# Substitutions in a minibinder against a Chitinophaga UspA family protein

The target was a nucleotide-binding universal stress protein of the UspA family, from Chitinophaga.

Target sequence: MKNILIPTDFSIRSLSYVHSIVAQHPYEPVNIIFMHALEMPDSLFDLITYTRNSRHTELITADFRDGCEIIRNKYSSAINQLKVEFFHGNTRAAFRNFLQAQNIDLIIQPADHGYNPPSKRSYDPEKLISKCKYPVMKIQLLRSKPMAAKSTISALLLATE

Starting binder sequence: YSEEFKKMTLDEKLNFLGERVLSELDTDDEDAALEALRELLSFIKENAKNEEEFELFKNVLYFIANRADEKKKPRAYSLVREGIKELREMSQ

This is the structural model for those sequences.
């Protein structure tokens, strides 16, 4: 069972990569790990303080959380586990350590440059992903249509291409 | 450990032990770094009780692994990686 890493800014758009992943793994379930990258604090004291005082789940928007549930229900046979992990660091060594600890088999590299950081320490891990020695799959999302529908979550997640 | 150490909170103890490892990684004495790291890992193993502490300890070990690689300390780096694997297994 493969562990597949998807970088996320907690936007609904970042959930849309799952459609392609499921389509490419038809014969067994996958585990999905959404990763949010945060700059490494300057000192160990700051890291400990930040970890204790930061509620990492507060960066996870209600819309993203709802979208994850919709994805779990839609792909209940294809996705074994779906979780969010935070990566604290900005070096290749730190990223390699994170990938090893999470037993990552495949990393998704978004090709559409749509990262919108939700916090000051949030950053797009594109360069780390492009330079790592892990298998990488580039995915470009198809152009999403503006929907007159009631919710962007519903519109994006109901698209099946 | 000193009487001051015994009075420290969990987070203060973690910072104290972690800073000792970092200090030793800045020297040419990798054996001293390994000794400090084994003390830190023993502390983490003894105190890892819930998901919040597993997250904290995991982050500290990632920080130290990054420094060990940066300082070109391959034995210390390998030992921290083993500690991270152990911590992950404990959290399951």
């Amino acid at each position: 069972m493969k562990n597949i890493l998807i970088p996320t800014d907690f936007s609904i758009r970042s959930l849309s990569y799952v459609h392609s992943i499921v389509a490419q793994h038809p014969y067994e379930p996958v585990n999905i790990i959404f990763m949010h990258a945060l700059e490494m604090p300057d000192s160990l004291f700051d890291l400990i303080t930040y970890t204790r005082n930061s509620r990492h789940t507060e960066l996870i928007t209600a819309d993203f959380r709802d979208g994850c549930e919709i994805i779990r229900n839609k792909y209940s046979s294809a996705i074994n586990q779906l979780k969010v992990e935070f990566f604290h660091g900005n070096t290749r060594a730190a990223f390699r350590n994170f990938l090893q600890a999470q037993n990552i088999d495949l990393i998704i590299q978004p090709a559409d440059h749509g990262y919108n950081p939700p916090s000051k320490r949030s950053y797009d891990p594109e360069k780390l992903i492009s330079k790592c020695k892990y298998p990488v799959m580039k995915i470009q999302l198809l152009r999403s249509k503006p929907m007159a529908a009631k919710s962007t979550i519903s519109a994006l997640l109901l698209a099946t291409e | 450990y000193s009487e001051e150490f015994k009075k420290m909170t969990l987070d203060e103890k973690l910072n104290f032990l972690g800073e000792r490892v970092l200090s030793e990684l800045d020297t040419d004495d990798e054996d001293a770094a390994l000794e400090a790291l084994r003390e830190l890992l023993s502390f983490i193993k003894e105190n890892a009780k819930n998901e919040e502490e597993f997250e904290l300890f995991k982050n500290v070990l990632y920080f130290i692994a990054n420094r060990a690689d940066e300082k070109k300390k391959p034995r210390a780096y390998s030992l921290v990686r083993e500690g991270i694997k152990e911590l992950r297994e404990m959290s399951q």

All structures and effects described here came from comparing computational predictions, and none was measured.

## D69→A

D69→A was predicted to leave binding essentially unchanged relative to the reference, meaning the best design so far, here the starting binder. In the binder's fourth helix, D69 had rested against target A93, which the shorter alanine only grazed. Neither that contact nor the carboxylate appeared to matter much in this background, and D69 was retained.

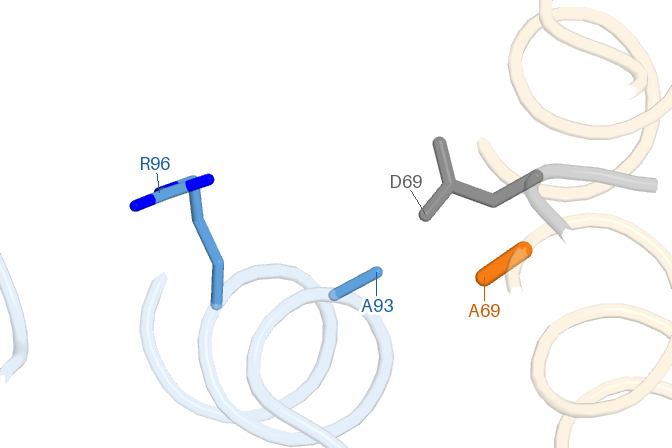
D69→A near target A93 and R96, with the old side chain in gray, the new one in orange and target residues in blue. Here and below, any dashes link polar atoms that lie close in one sampled model; the discussion ignores those that don't recur across predictions.

## Y62→F

The binder was altered by Y62→F, and its predicted grip on the target tightened. Y62, in helix 4, had lain against target N97 and F98, whereas phenylalanine met F98 and A101. Removing the hydroxyl plausibly let the ring settle on this nonpolar patch without burying a polar group. Nearby, binder N66 switched its hydrogen bond from target T91 to N97, while binder D69 and R88 lost their packing with target A93 and A101, respectively. This variant became the reference.

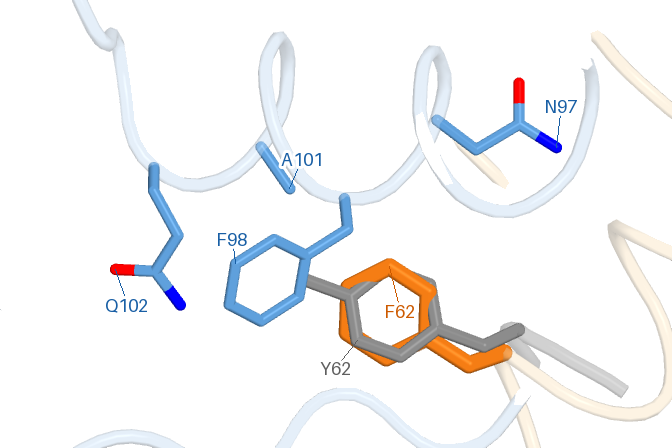
Y62→F beside target N97, F98, A101 and Q102.

## E19→R

Introduced into the reference, E19→R impaired predicted binding. The glutamate, in helix 2, had leaned on target L44, and arginine kept only marginal contact with it. The lost packing may have contributed, but no charged partner was evident to explain a preference for the acid. E19 was kept.

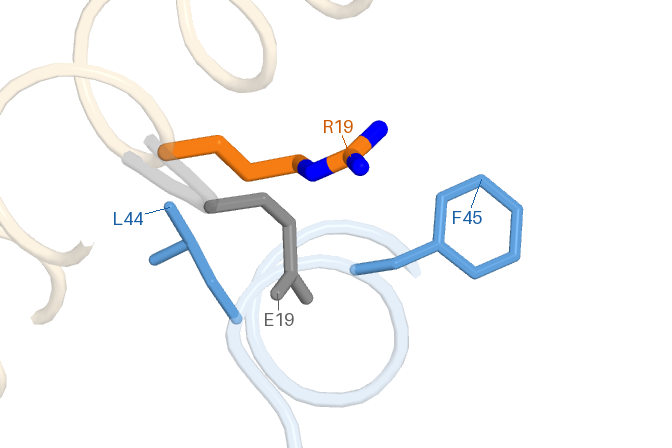
E19→R near target L44 and F45.

## V60→Y

According to the model, V60→Y likely diminished binding. Both side chains at this helix 4 position contacted target L44 and I48, but tyrosine came with losses along binder helix 2: D11 no longer packed against target R52, N15 against I48, or E19 against L44. The large ring may have wedged that helix away from the target, a cost apparently not repaid by a new hydrogen bond from binder Y77 to target Q100. Valine was retained.

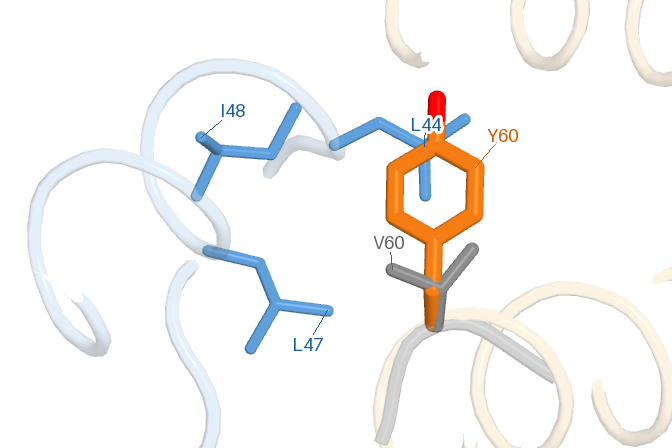
V60→Y among target L44, L47 and I48.

## N59→T/V60→E

In predicted binding, N59→T/V60→E made the binder far inferior to the reference. N59, in helix 4, had touched target L47 and hydrogen-bonded to T51, while binder V60 sat against target L44 and I48. The variant could not be placed reliably on the target, so its contacts were unknown. Burying a carboxylate among aliphatic side chains is usually costly, which made E60 a plausible cause, although neither substitution was tested alone. Both were discarded.

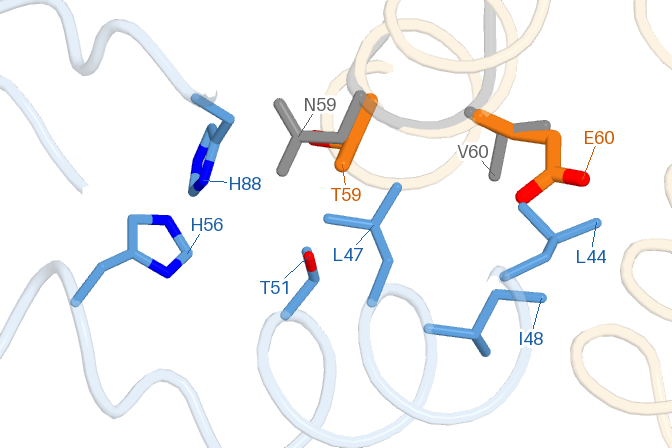
N59→T/V60→E laid onto the reference pose, with target L44, L47, I48, T51, H56 and H88.

## G18→L/E55→R

The binder bearing G18→L/E55→R was predicted to adhere far worse than the reference. G18, in helix 2, had just reached target L44, and binder E55, in helix 4, had hydrogen-bonded to target H56. Again, no dependable binding arrangement emerged. Leucine might have filled space needed by target L44, or arginine might have disrupted the polar contact, but the effects could not be separated. Neither substitution was carried forward.

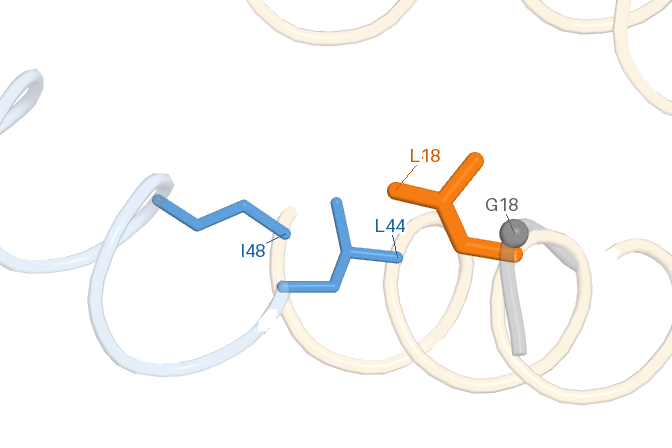
G18→L from the double variant, laid onto the reference pose beside target L44 and I48.

## R88→M

R88→M was expected to strengthen binding. The arginine, in helix 5, had donated a hydrogen bond to the backbone of target A101. Methionine gave up that bond and made only light contact with target K83, A101 and Q102, so the contacts did not readily explain the gain. An uncharged, flexible side chain may have been easier to accommodate beside A101 and the positively charged K83. The variant became the reference, now carrying F62 and M88.

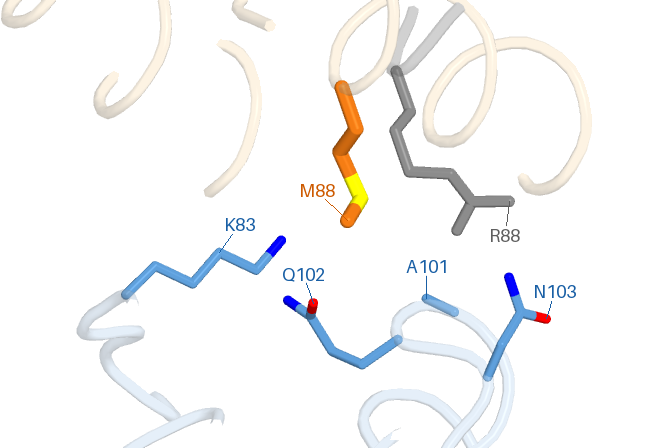
R88→M near target K83, A101, Q102 and N103.

## D11→V

With D11→V, the binder's modelled hold on the target stayed much as it was. D11, in helix 2, had contacted target I48 and R52 and formed a salt bridge with the latter. Valine preserved both packing contacts without the charge pair. The salt bridge therefore seemed dispensable, perhaps because it competed with water or because a nonpolar neighbor for I48 compensated. D11 stayed in place.

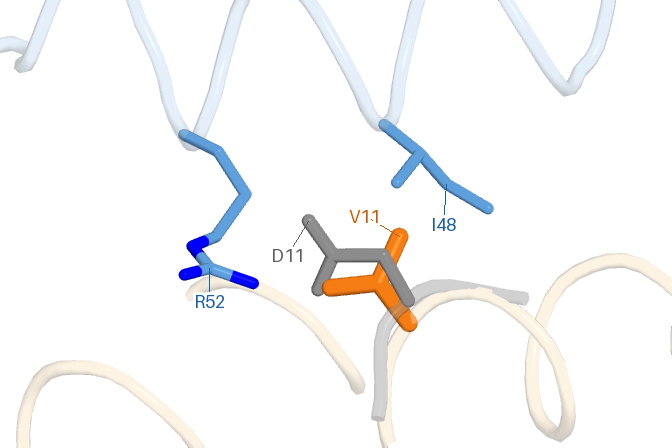
D11→V beside target I48 and R52.

## N59→A/Y77→E

Applied to the reference, N59→A/Y77→E did not appreciably alter predicted binding. Alanine at binder position 59 stayed against target L47 and H88 but could not make the asparagine's hydrogen bonds to T51 and H88. In binder helix 5, E77 kept the tyrosine's packing and hydrogen bond with target N97, and exchanged a hydrogen bond to Q100 for a salt bridge with R96.

Other contacts also shifted. Binder E51, E55 and F62 gained target T57, F86 and H88, respectively, while binder N15, F62 and N66 lost target F45, A101 and A94. The two substitutions may each have been neutral or may have offset one another, and neither was adopted.

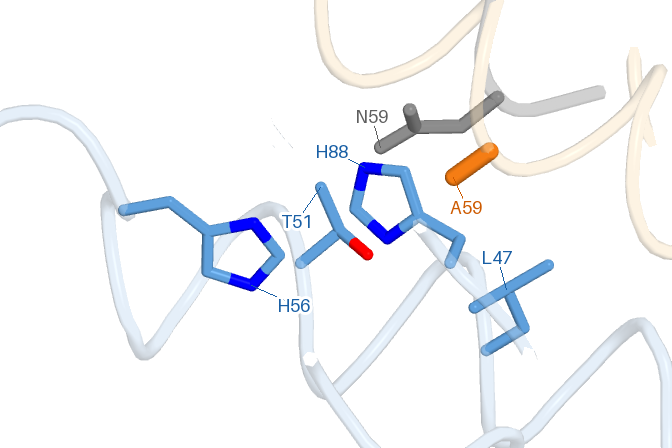
N59→A from the double variant, with target L47, T51, H56 and H88.

## Y77→R/R81→M

The model indicated that Y77→R/R81→M likely enhanced binding by a large margin. Both positions lay in helix 5. R77 maintained the hydrogen bonds that tyrosine had made to target N97 and Q100, though not its packing against N97. Binder R81 had contacted only target A101, whereas M81 extended across N97, Q100 and A101. In addition, binder D69 regained target A93 and formed a hydrogen bond to N97, while binder N15 lost target F45.

A flexible nonpolar side chain next to a long hydrogen-bond donor may have suited this target helix, which presents an alanine beside two amides. The gain could not be assigned to either substitution alone, and both entered the reference.

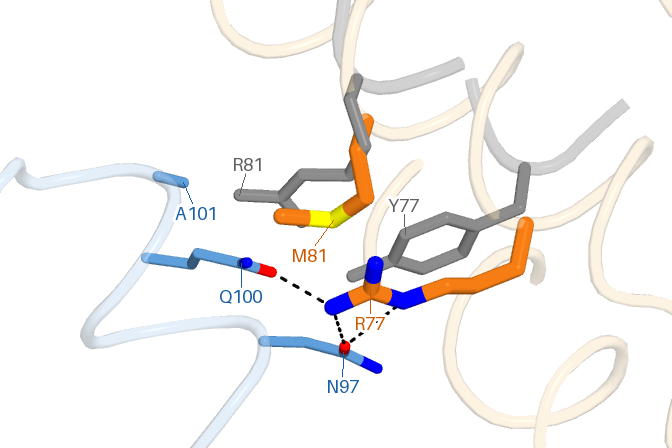
Y77→R/R81→M facing target N97, Q100 and A101.

## N59→L

N59→L left the binder on par with the reference in predicted binding. Leucine gave up the hydrogen bond to target T51, kept the contact with L47 and reached H88. A salt bridge also appeared between binder E52 and target R55. In line with the alanine-containing variant, this suggested that the bond to T51 was not essential and that nonpolar contact could stand in for it. N59 was retained.

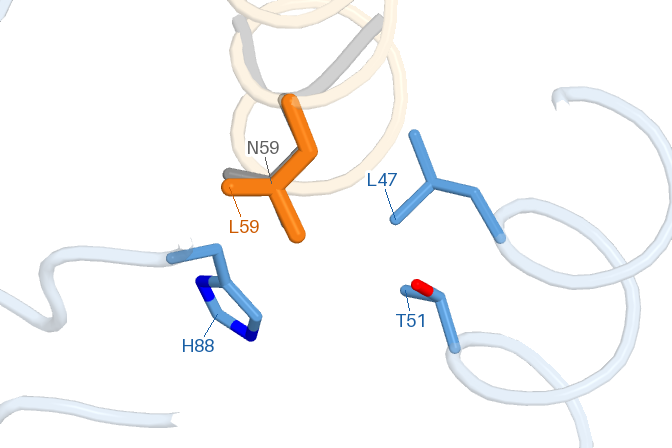
N59→L among target L47, T51 and H88.

## K49→G

The binder carrying K49→G was predicted to bind about as well as the reference. Position 49 lay in a loop, and neither residue made a persistent contact with the target. Removing the charge and freeing the backbone there apparently had little bearing on the interface, and K49 was kept.

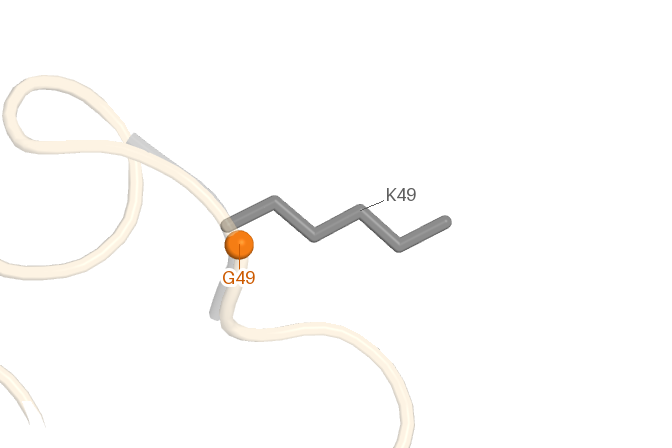
K49→G, with no target residue close enough to be drawn.

## E53→L

E53→L was expected to have little effect on binding. The glutamate, in helix 4, only brushed target R52 and formed no salt bridge with it, and leucine made similarly slight contact. The position was probably too peripheral for either charge or hydrophobicity to count. The reference was unchanged.

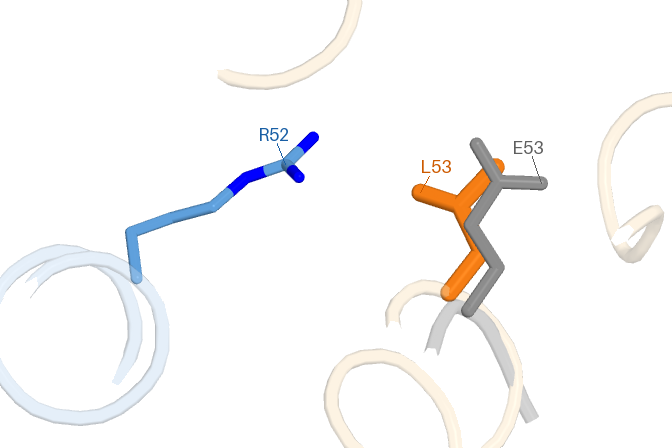
E53→L near target R52.

## L10→F

After L10→F, the computed grip on the target remained about the same. Like leucine, phenylalanine at this helix 2 position only skimmed target R52, so the ring found no substantial surface to cover. Binder N15 recovered its contact with target F45 without evident benefit, and L10 was retained.

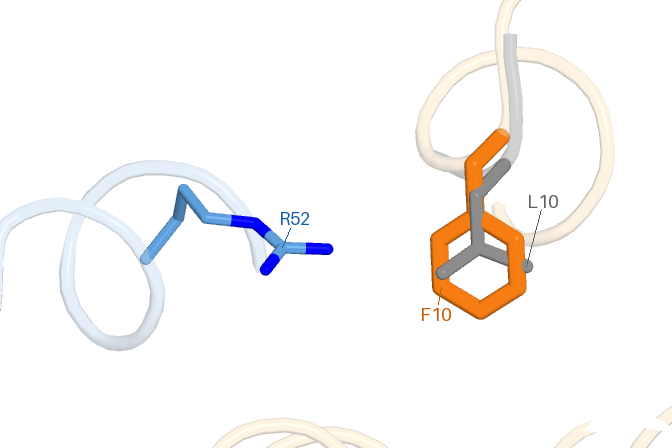
L10→F near target R52.

## L79→M

Placed in the reference, L79→M made no clear difference to predicted binding. Although it lay in helix 5 between positions 77 and 81, residue 79 did not consistently reach the target as either leucine or methionine. The conservative exchange presumably left the binding face undisturbed, and it was not adopted.

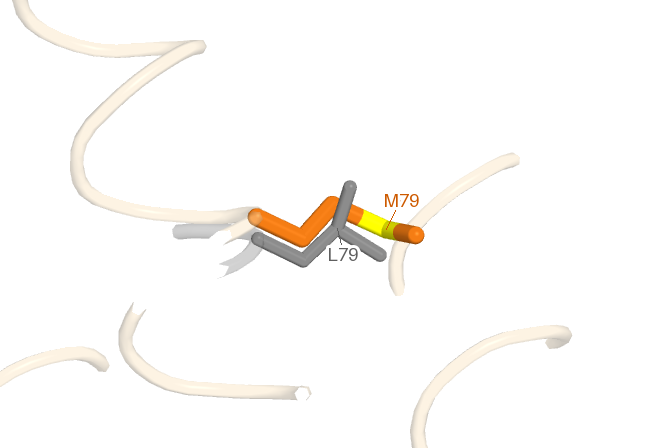
L79→M, with no target residue near enough to be shown.

## Final design and the target's preferences

The best design overall was Y62→F/Y77→R/R81→M/R88→M. It had a confidently modelled interface and was predicted to bind far better than the starting binder.

Final binder sequence: YSEEFKKMTLDEKLNFLGERVLSELDTDDEDAALEALRELLSFIKENAKNEEEFELFKNVLFFIANRADEKKKPRARSLVMEGIKELMEMSQ

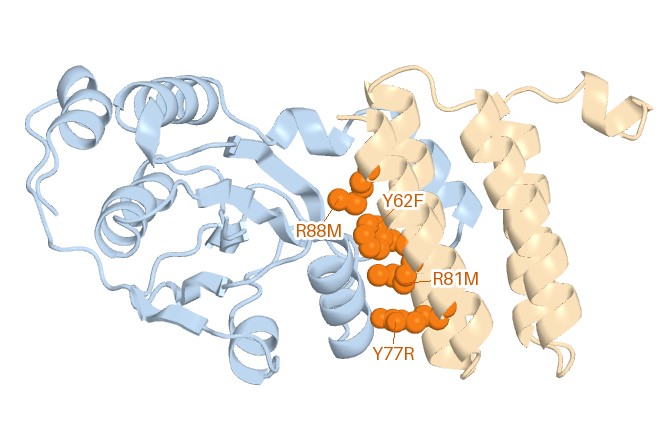
The final complex, with the target in pale blue, the binder in pale orange and side chains that differ from the start as orange spheres.

The predictions favored coverage of two target surfaces. The first, around target L44, L47 and I48, was enclosed by binder L14, N15, E19, L22, L56, V60 and F63, with F63 also reaching target M40 and S43. Compact valine was preferred to tyrosine at binder position 60, and glutamate to arginine at 19. The other residues in this group were not varied.

The second surface, the target helix from A93 to Q102, was where the predicted gains arose. It favored an aromatic ring without a hydroxyl at binder position 62, against target F98 and A101, and methionine over arginine at binder position 88. It also favored binder R77 and M81 as a pair, combining hydrogen bonds to target N97 and Q100 with nonpolar cover extending to A101. Binder N66 and D69 supplied further hydrogen bonds to target N97.

Binder positions 11, 59 and, in the starting background, 69 tolerated nonpolar replacements, while the substitutions at 10, 49, 53 and 79 offered no predicted benefit. The predictions argued chiefly against disturbing the fit around target L44 and I48: bulk at binder position 60 was unfavorable, and a charge there or a large residue in place of binder G18 remained suspect, though each was tested only within a pair.